Scientist: The target is a DUF3418 domain-containing protein from Alcanivorax sp. 1008.

Target sequence: AKAILDDALLRIVADHFQLDEPIRDAATFAARMQQHSGDIVPVADKRLALISDMLSERADLDRTLNRNFPLAWAHAHRDIKAQLDALMGEGFLRQTPAPWLDELPRYLKAIRLRIDKLGGQIGKDRATVAELDALWQQYQARAAGRPLWQQPEPLVRYRFMLEEYRVSVFAQQLGTRMPVSDKRLREQWQLC

Starting binder: MILAGLDPDDDYDVAMLYFVEAFIEQLRSNPIDGNGRLLIPEDERRRIVREATEKAEEYLRSAS

Here is the predicted structure of the unmutated complex.
């Protein structure tokens, strides 16, 4: 119902006023309030449109998964559904760290492109999913049920490097935020 | 999680939460048109900020 709008507004205002940093004194309080009076409305307008667009794309992907998804692609159906639930589950607007929230539209585009190519690459797609399953299980075990904001930064980075890896494999033309590969993932894992 | 770095026992962190809540209430009462329409004129923006500031300052006075 209204929970998504409430989450969106809170995310927009909290990001704009930099509430990821403590305030703790009158000078910081005044500076934060002074900094934002002139542009919050146009910033909010743009951010609402972005959030609306990603919610619409999620809904479009859900429709694709529910309507005409061939049984031969069941492995991909499971994997994409799990990916969408992990990226955009209840509360994701409040929980996703700021740098990674802005990457979600590109991850959704990558899912669409993956689906478009799937009929010609089912075997390759299945092998990639098997690899991704192993990496995700490793991540989940280390996360130990902790929400993203309670996980150490290197582990959160690894979690989103897995999304970048998906882009590199399924939708290379979109580009990735950083170099990513099996080797780079193993190197990042050493820090987790 | 947004807001995870704020301390609910710190008066200035809490005052900022009162400011944000008041500001969000004003935005919710005057929804942003996703089609790019400007919804709130500049003098109204200043009023909204002033009123949200007053809510935060009320909290700080009551906590002192």
């Amino acid at each position: 119902a209204k929970a998504i709008l409430d989450d969106a507004l809170l995310r927009i205002v909290a990001d704009h006023f930099q509430l990821d940093e403590p305030i703790r004194d009158a000078a910081t309080f005044a500076a934060r309030m002074q900094q934002h009076s002139g542009d919050i409305v146009p910033v909010a307008d743009k951010r609402l449109a972005l959030i609306s667009d990603m919610l619409s794309e999620r809904a479009d992907l859900d429709r694709t998964l529910n309507r005409n998804f061939p049984l031969a692609w069941a492995h991909a159906h499971r994997d994409i559904k799990a990916q969408l639930d992990a990226l955009m589950g209840e509360g994701f607007l409040r929980q996703t760290p700021a740098p990674w929230l802005d990457e979600l539209p590109r991850y959704l585009k990558a899912i669409r492109l993956r689906i478009d190519k799937l009929g010609g690459q089912i075997g390759k797609d299945r092998a990639t999913v098997a690899e991704l399953d192993a990496l995700w299980q490793q991540y989940q075990a280390r996360a130990a049920g902790r929400p993203l904001w309670q996980q150490p930064e290197p582990l959160v980075r690894y979690r989103f490097m897995l999304e970048e890896y998906r882009v590199s494999v399924f939708a290379q033309q979109l580009g990735t935020r950083m170099p990513v590969s099996d080797k780079r993932l193993r190197e990042q894992w050493q820090l987790c | 999680m947004i807001l995870a770095g704020l301390d609910p026992d710190d008066d200035y962190d809490v005052a900022m939460l009162y400011f944000v809540e008041a500001f969000i209430e004003q935005l919710r009462s005057n929804p942003i048109d996703g089609n790019g329409r400007l919804l709130i004129p500049e003098d109204e923006r200043r009023r909204i900020v002033r009123e949200a500031t007053e809510k935060a300052e009320e909290y700080l006075r009551s906590a002192s």

Colleague: All structures and outcomes here come from computational prediction, not from measurement.

Scientist: The first trial is I2L. Binder Ile2, in a loop, touches target Leu10, Arg11, Ala14 and Arg94. What happens?

Colleague: The design is predicted to bind better and becomes the parent, the basis for further replacements. Leu2 loses Ala14 but keeps the rest, including a backbone hydrogen bond to Arg94. Its shape may fit more easily, though the contacts don't show why.

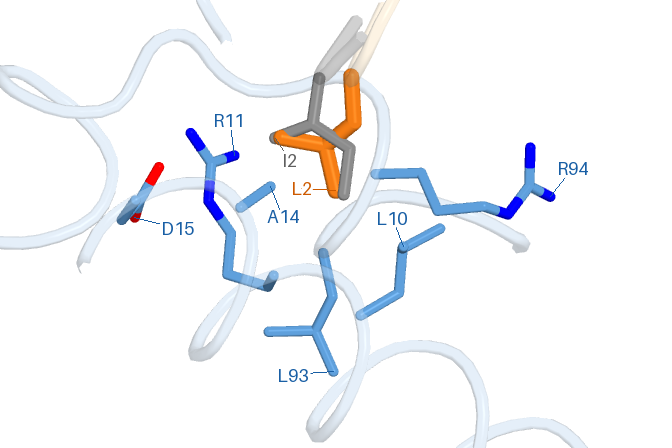
I2L by target Leu10, Arg11 and Arg94, with the old side chain gray, the new orange and target residues blue. In every panel, a dashed line is a polar contact in that particular model; the text goes by what most predictions agree on, which may be fewer bonds.

Scientist: What about L6W? The binder's loop residue Leu6 only grazes target Leu19, Glu21, Pro22 and Ile23.

Colleague: The modelled interaction gets much weaker. Trp6 contacts Leu19 and hydrogen-bonds to its backbone, but binder Leu3 loses target Leu10, and binder Asp13 loses its bond to target Arg24's backbone. The bulky ring probably displaces its neighbors.

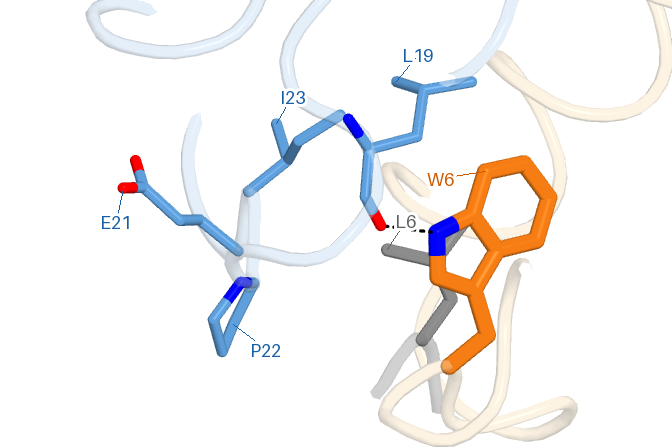
L6W beside target Leu19, Glu21, Pro22 and Ile23.

Scientist: Next is A15I/L38F/R45A. Binder Ala15 touches target Phe29, binder Leu38 meets target Ala44, Asp45 and Leu48, and binder Arg45 rests on target Val41.

Colleague: That is a far poorer predicted binder, with no reliable placement on the target. The larger side chains may crowd the interface, or the arginine may be missed; the three effects can't be separated.

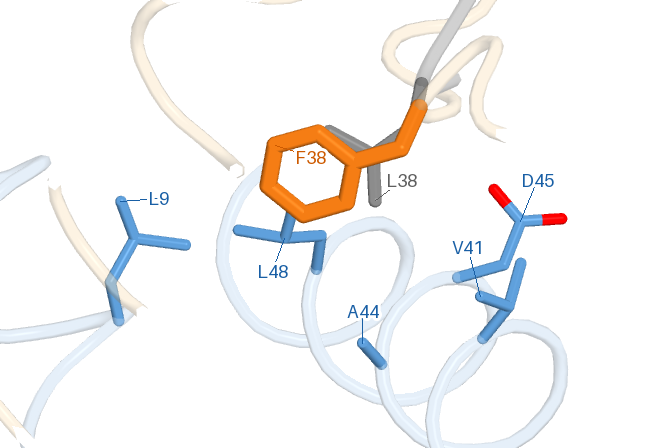
L38F near target Ala44, Asp45 and Leu48.

Scientist: And Y12E? Tyr12, in the binder's first helix, lies against target Ile23, Arg24, Asp25, Ala26 and Phe29.

Colleague: It is expected to be a weaker binder. Glu12 loses Ile23 and Arg24 and gains nothing in return. Its negative charge may also sit badly beside Asp25.

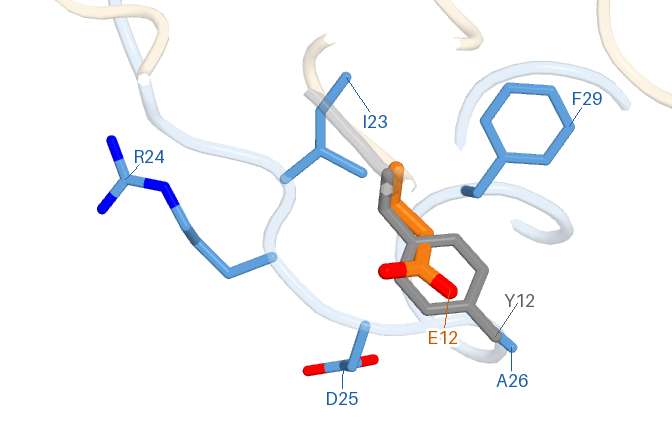
Y12E beside target Arg24, Asp25 and Phe29.

Scientist: How does Y12T fare, replacing that same tyrosine?

Colleague: It too is predicted to bind worse. Thr12 keeps Arg24, Asp25 and Phe29 but loses Ile23 and Ala26. New contacts from the binder's opening loop apparently don't compensate, and threonine's early branching tends to suit helices poorly.

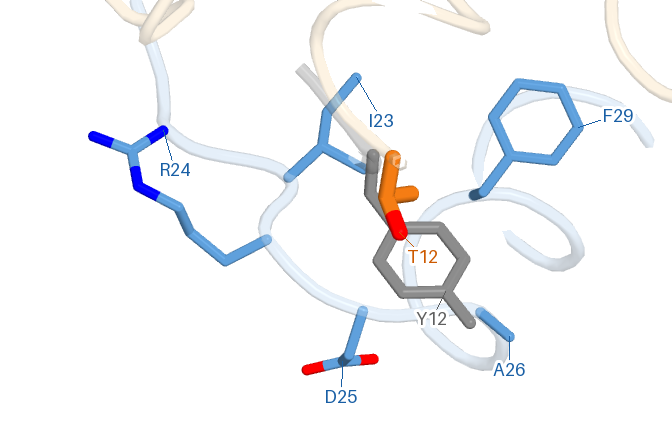
Y12T near target Ile23, Arg24 and Phe29.

Scientist: Now F23L, further along that helix, where binder Phe23 touches target Val13, Ile40 and Val41.

Colleague: The modelled interaction gets stronger, so this is the new parent. Leu23 keeps Val13 and trades the other two for target Phe17. A smaller, flexible hydrophobic side chain may settle into this nonpolar patch more readily.

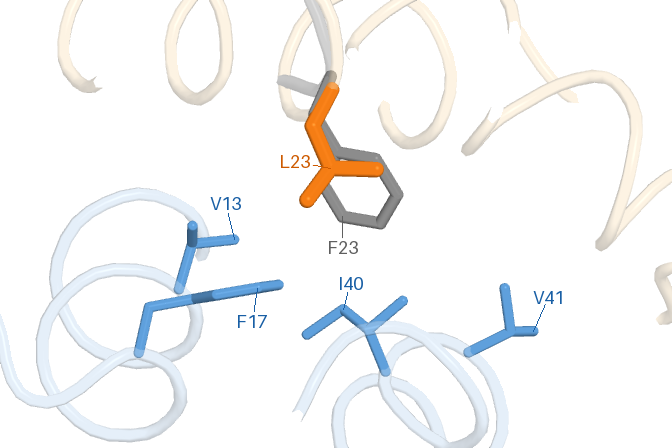
F23L among target Val13, Phe17, Ile40 and Val41.

Scientist: What does Y12G do? It removes the binder tyrosine that spans target Ile23 through Ala26 and Phe29.

Colleague: It gives a better predicted binder and is carried forward. Binder Gly12 and Asp11 both form backbone-to-backbone hydrogen bonds with target Arg24, although some hydrogen bonds elsewhere disappear. Having no side chain probably lets the helix approach the target loop in a way glutamate and threonine don't allow.

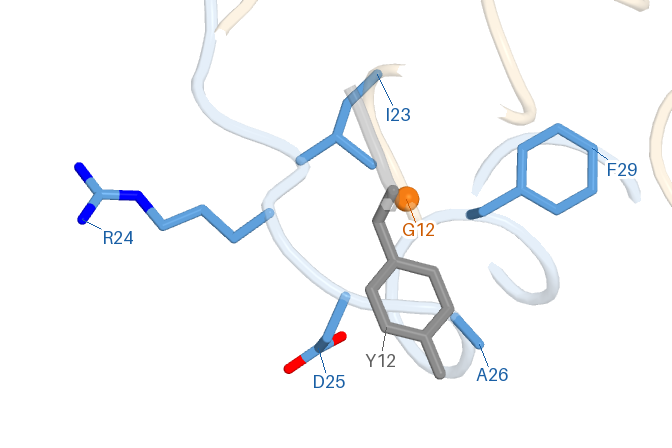
Y12G at the target loop containing Ile23, Arg24 and Asp25.

Scientist: Then R45I, in the binder's second helix, where Arg45 rests on target Val41?

Colleague: It is predicted to bind far worse, and no trustworthy complex emerges. That lone contact doesn't explain so large an effect. The position may need a flexible side chain with a polar tip.

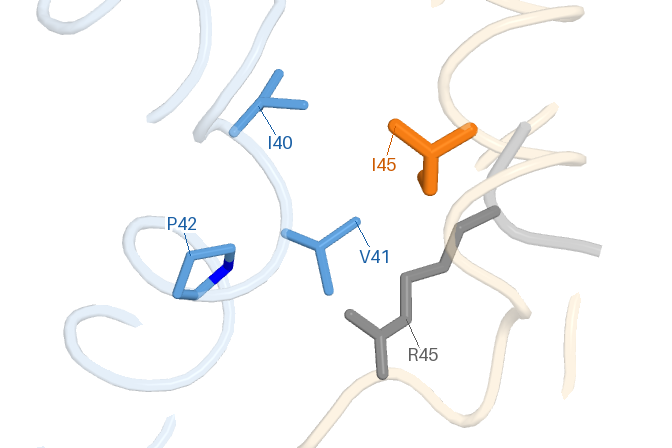
R45I near target Ile40, Val41 and Pro42.

Scientist: Consider M16F. Binder Met16, in the first helix, nestles among target Phe17, Leu19, Ile23, Phe29 and Arg32.

Colleague: This is expected to be a much weaker binder, again without a dependable binding position. Methionine can bend to fit a crowded hydrophobic pocket, whereas a rigid ring probably can't.

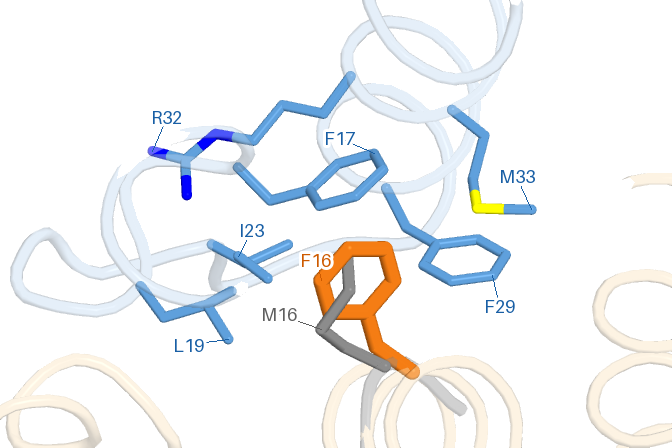
M16F among target Phe17, Leu19, Ile23 and Phe29.

Scientist: And D11Y? Binder Asp11, at the start of that helix, bonds backbone to backbone with target Arg24.

Colleague: The modelled interaction gets far weaker. Tyr11 loses the bond and hardly reaches Arg24, while binder Met16 loses target Phe17. Aspartate often stabilizes the start of a helix, so it may hold this backbone in position.

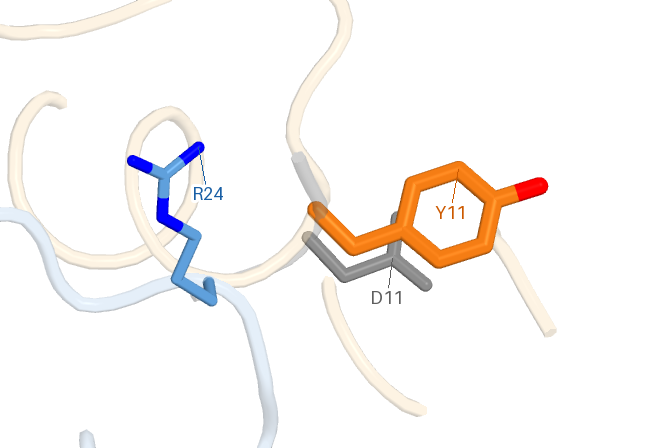
D11Y beside target Arg24.

Scientist: Next is L3V/L6K/R28L. Binder Leu3 touches target Leu10 and Leu19, binder Leu6 brushes target Leu19 and Ile23, and binder Arg28 forms a salt bridge with target Asp6.

Colleague: The result is a much poorer predicted binder. Val3 scarcely reaches Leu10, Lys6 hydrogen-bonds to the backbone of target Leu19 and Glu21, and Leu28 trades the salt bridge for target Leu5 and Leu9. Binder Gly12 and Asp13 also shift their bonds from target Arg24 to Ile23. Any of these could contribute.

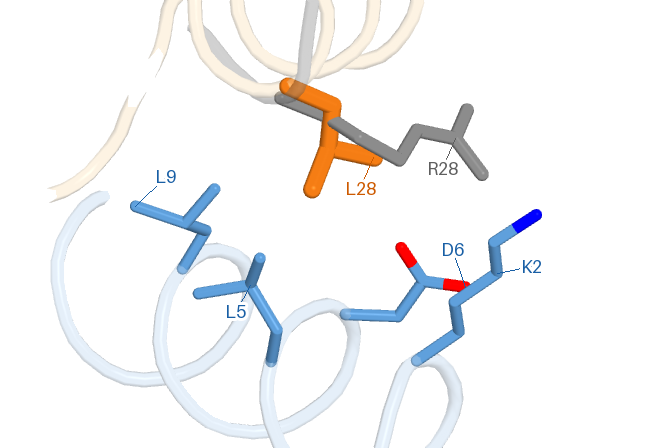
R28L near target Leu5, Asp6 and Leu9.

Scientist: What about M1G/G36F/R45Q? Binder Met1 touches target Arg94 and Trp149, the binder's loop residue Gly36 skims target Asp45, Leu48, Ala49 and Ser52, and binder Arg45 meets target Val41.

Colleague: This is expected to be a stronger binder and becomes the parent. Gly1 makes no lasting contact, Gln45 keeps Val41, and Phe36 reaches target Ile4, Leu5, Leu48, Ser52 and Leu55. Covering that largely hydrophobic patch plausibly helps, but this trial can't credit any one replacement.

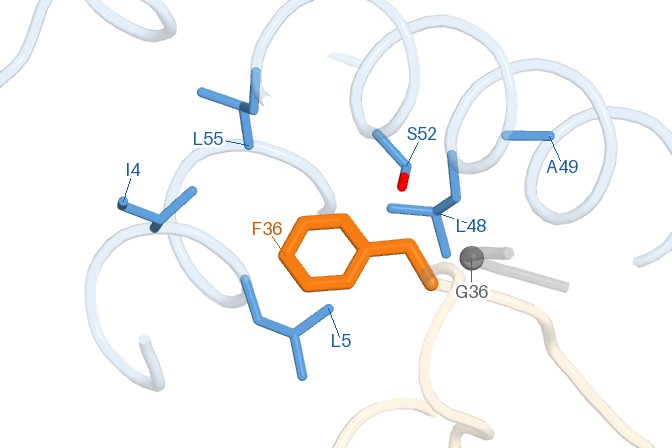
G36F among target Ile4, Leu5, Leu48, Ser52 and Leu55.

Scientist: Now D13K. Binder Asp13, in the first helix, hydrogen-bonds to target Arg24's backbone.

Colleague: It is predicted to bind worse. Lys13 bonds instead to the backbone of target Leu19, Glu21 and Ile23, and binder Leu3 loses target Leu10. Lysine's side chain can't accept a hydrogen bond as aspartate's does, so the binder likely settles differently.

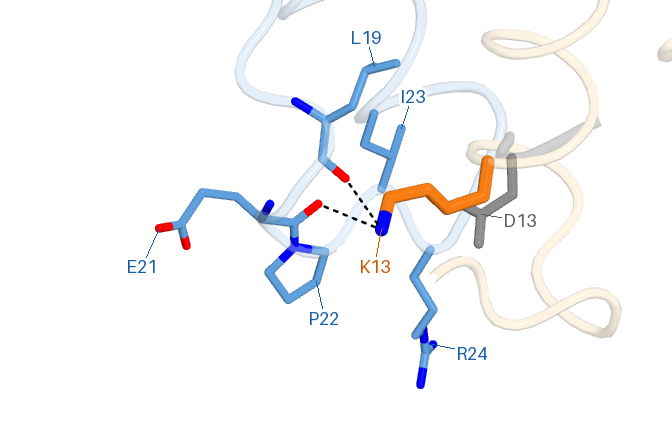
D13K beside target Leu19, Glu21, Ile23 and Arg24.

Scientist: How about F19I? In the same helix, binder Phe19 lies against target Phe17, Phe29 and Met33.

Colleague: The modelled interaction gets much weaker. Ile19 keeps those partners, and although binder Phe36 loses target Leu55, the contacts hardly explain the drop. A flat ring may fill the space by the target's aromatic residues better.

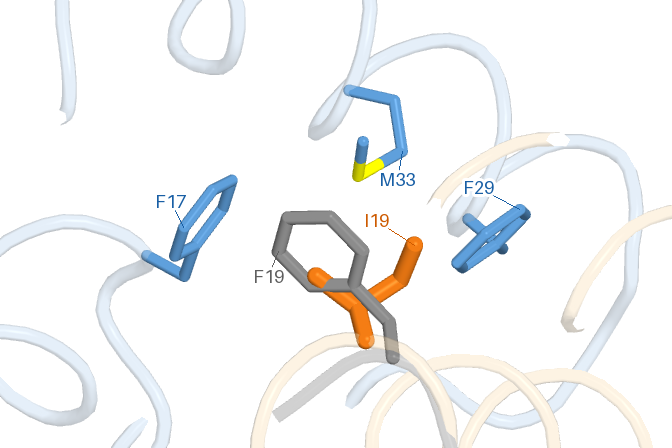
F19I among target Phe17, Phe29 and Met33.

Scientist: And F36V, where binder Phe36 covers target Ile4, Leu5, Leu48, Ser52 and Leu55?

Colleague: That makes a poorer predicted binder. Val36 retains only Leu5 and Leu48, so it seems too short to span the patch. This single replacement supports a contribution from the ring itself.

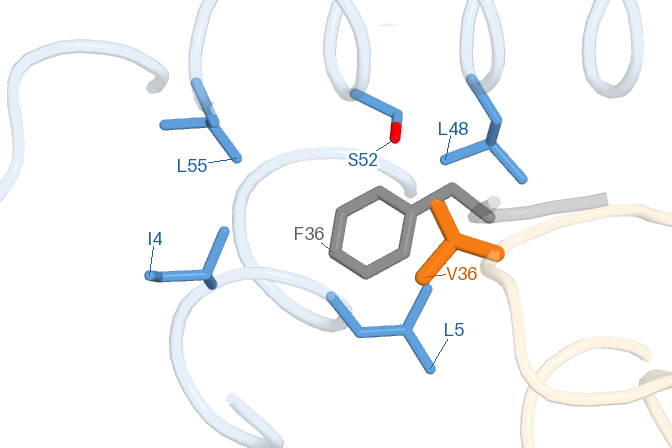
F36V near target Ile4, Leu5, Leu48 and Leu55.

Scientist: What of L2F? Binder Leu2 now touches target Leu10, Arg11, Ala14 and Arg94.

Colleague: It is expected to be a weaker binder. Phe2 has the same partners, so the contacts give no reason. The site may simply fit leucine's shape better than a ring's or isoleucine's.

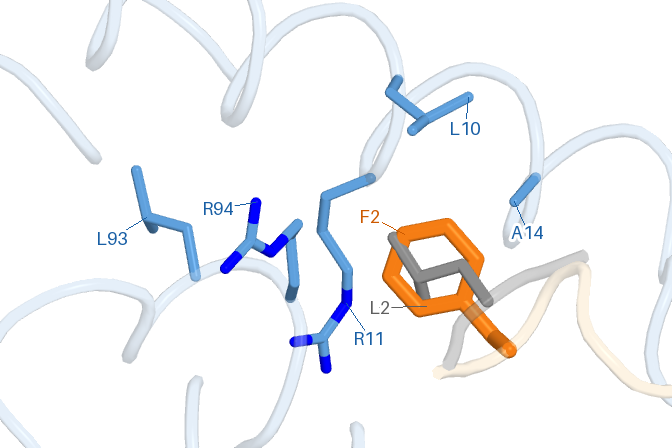
L2F by target Leu10, Arg11, Ala14 and Arg94.

Scientist: Then D13E/F36L/L60F? Binder Asp13 bonds to target Arg24's backbone, binder Phe36 covers the patch around target Leu48, and Leu60, in the binder's second helix, touches target Ala26 and Phe29.

Colleague: The design is predicted to bind far worse. Glu13 bonds to target Ile23 instead, Leu36 loses target Ile4 and Leu55, and Phe60 adds target Asp25. The first two changes echo the lysine and valine trials, but the cause can't be isolated.

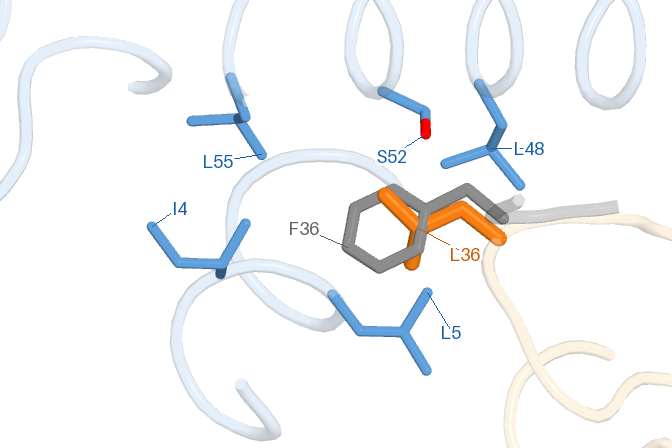
F36L near target Ile4, Leu5, Leu48 and Leu55.

Scientist: Which design is best overall?

Colleague: The parent carrying M1G/I2L/Y12G/F23L/G36F/R45Q, a far better predicted binder than the start, with a confidently modelled interface.

Final sequence: GLLAGLDPDDDGDVAMLYFVEALIEQLRSNPIDGNFRLLIPEDEQRRIVREATEKAEEYLRSAS

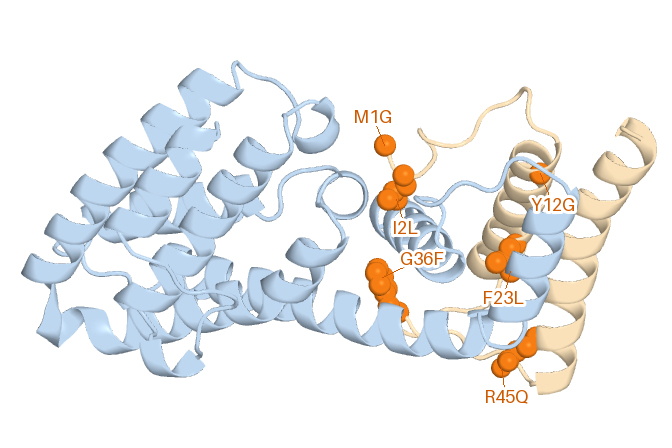
The whole final complex, with the target pale blue, the binder pale orange and side chains that differ from the start as orange spheres.

Scientist: So what does this target want from a binder?

Colleague: The predictions favor well-fitted hydrophobic side chains: binder Met16 and Phe19 against target Phe17 and Phe29, binder Leu23 by target Val13, and binder Leu2 by target Leu10. They favor a ring at binder position 36, spanning target Ile4, Leu5, Leu48 and Leu55. At target Arg24, they favor backbone hydrogen bonding through binder Asp11, Gly12 and Asp13. Arginine or glutamine suits binder position 45, and binder Arg28's salt bridge to target Asp6 may be worth keeping, though it is never changed alone.

They disfavor aromatic rings at binder positions 2, 6, 11 and 16, glutamate or threonine at 12, lysine at 13, isoleucine at 19 or 45, and valine at 36.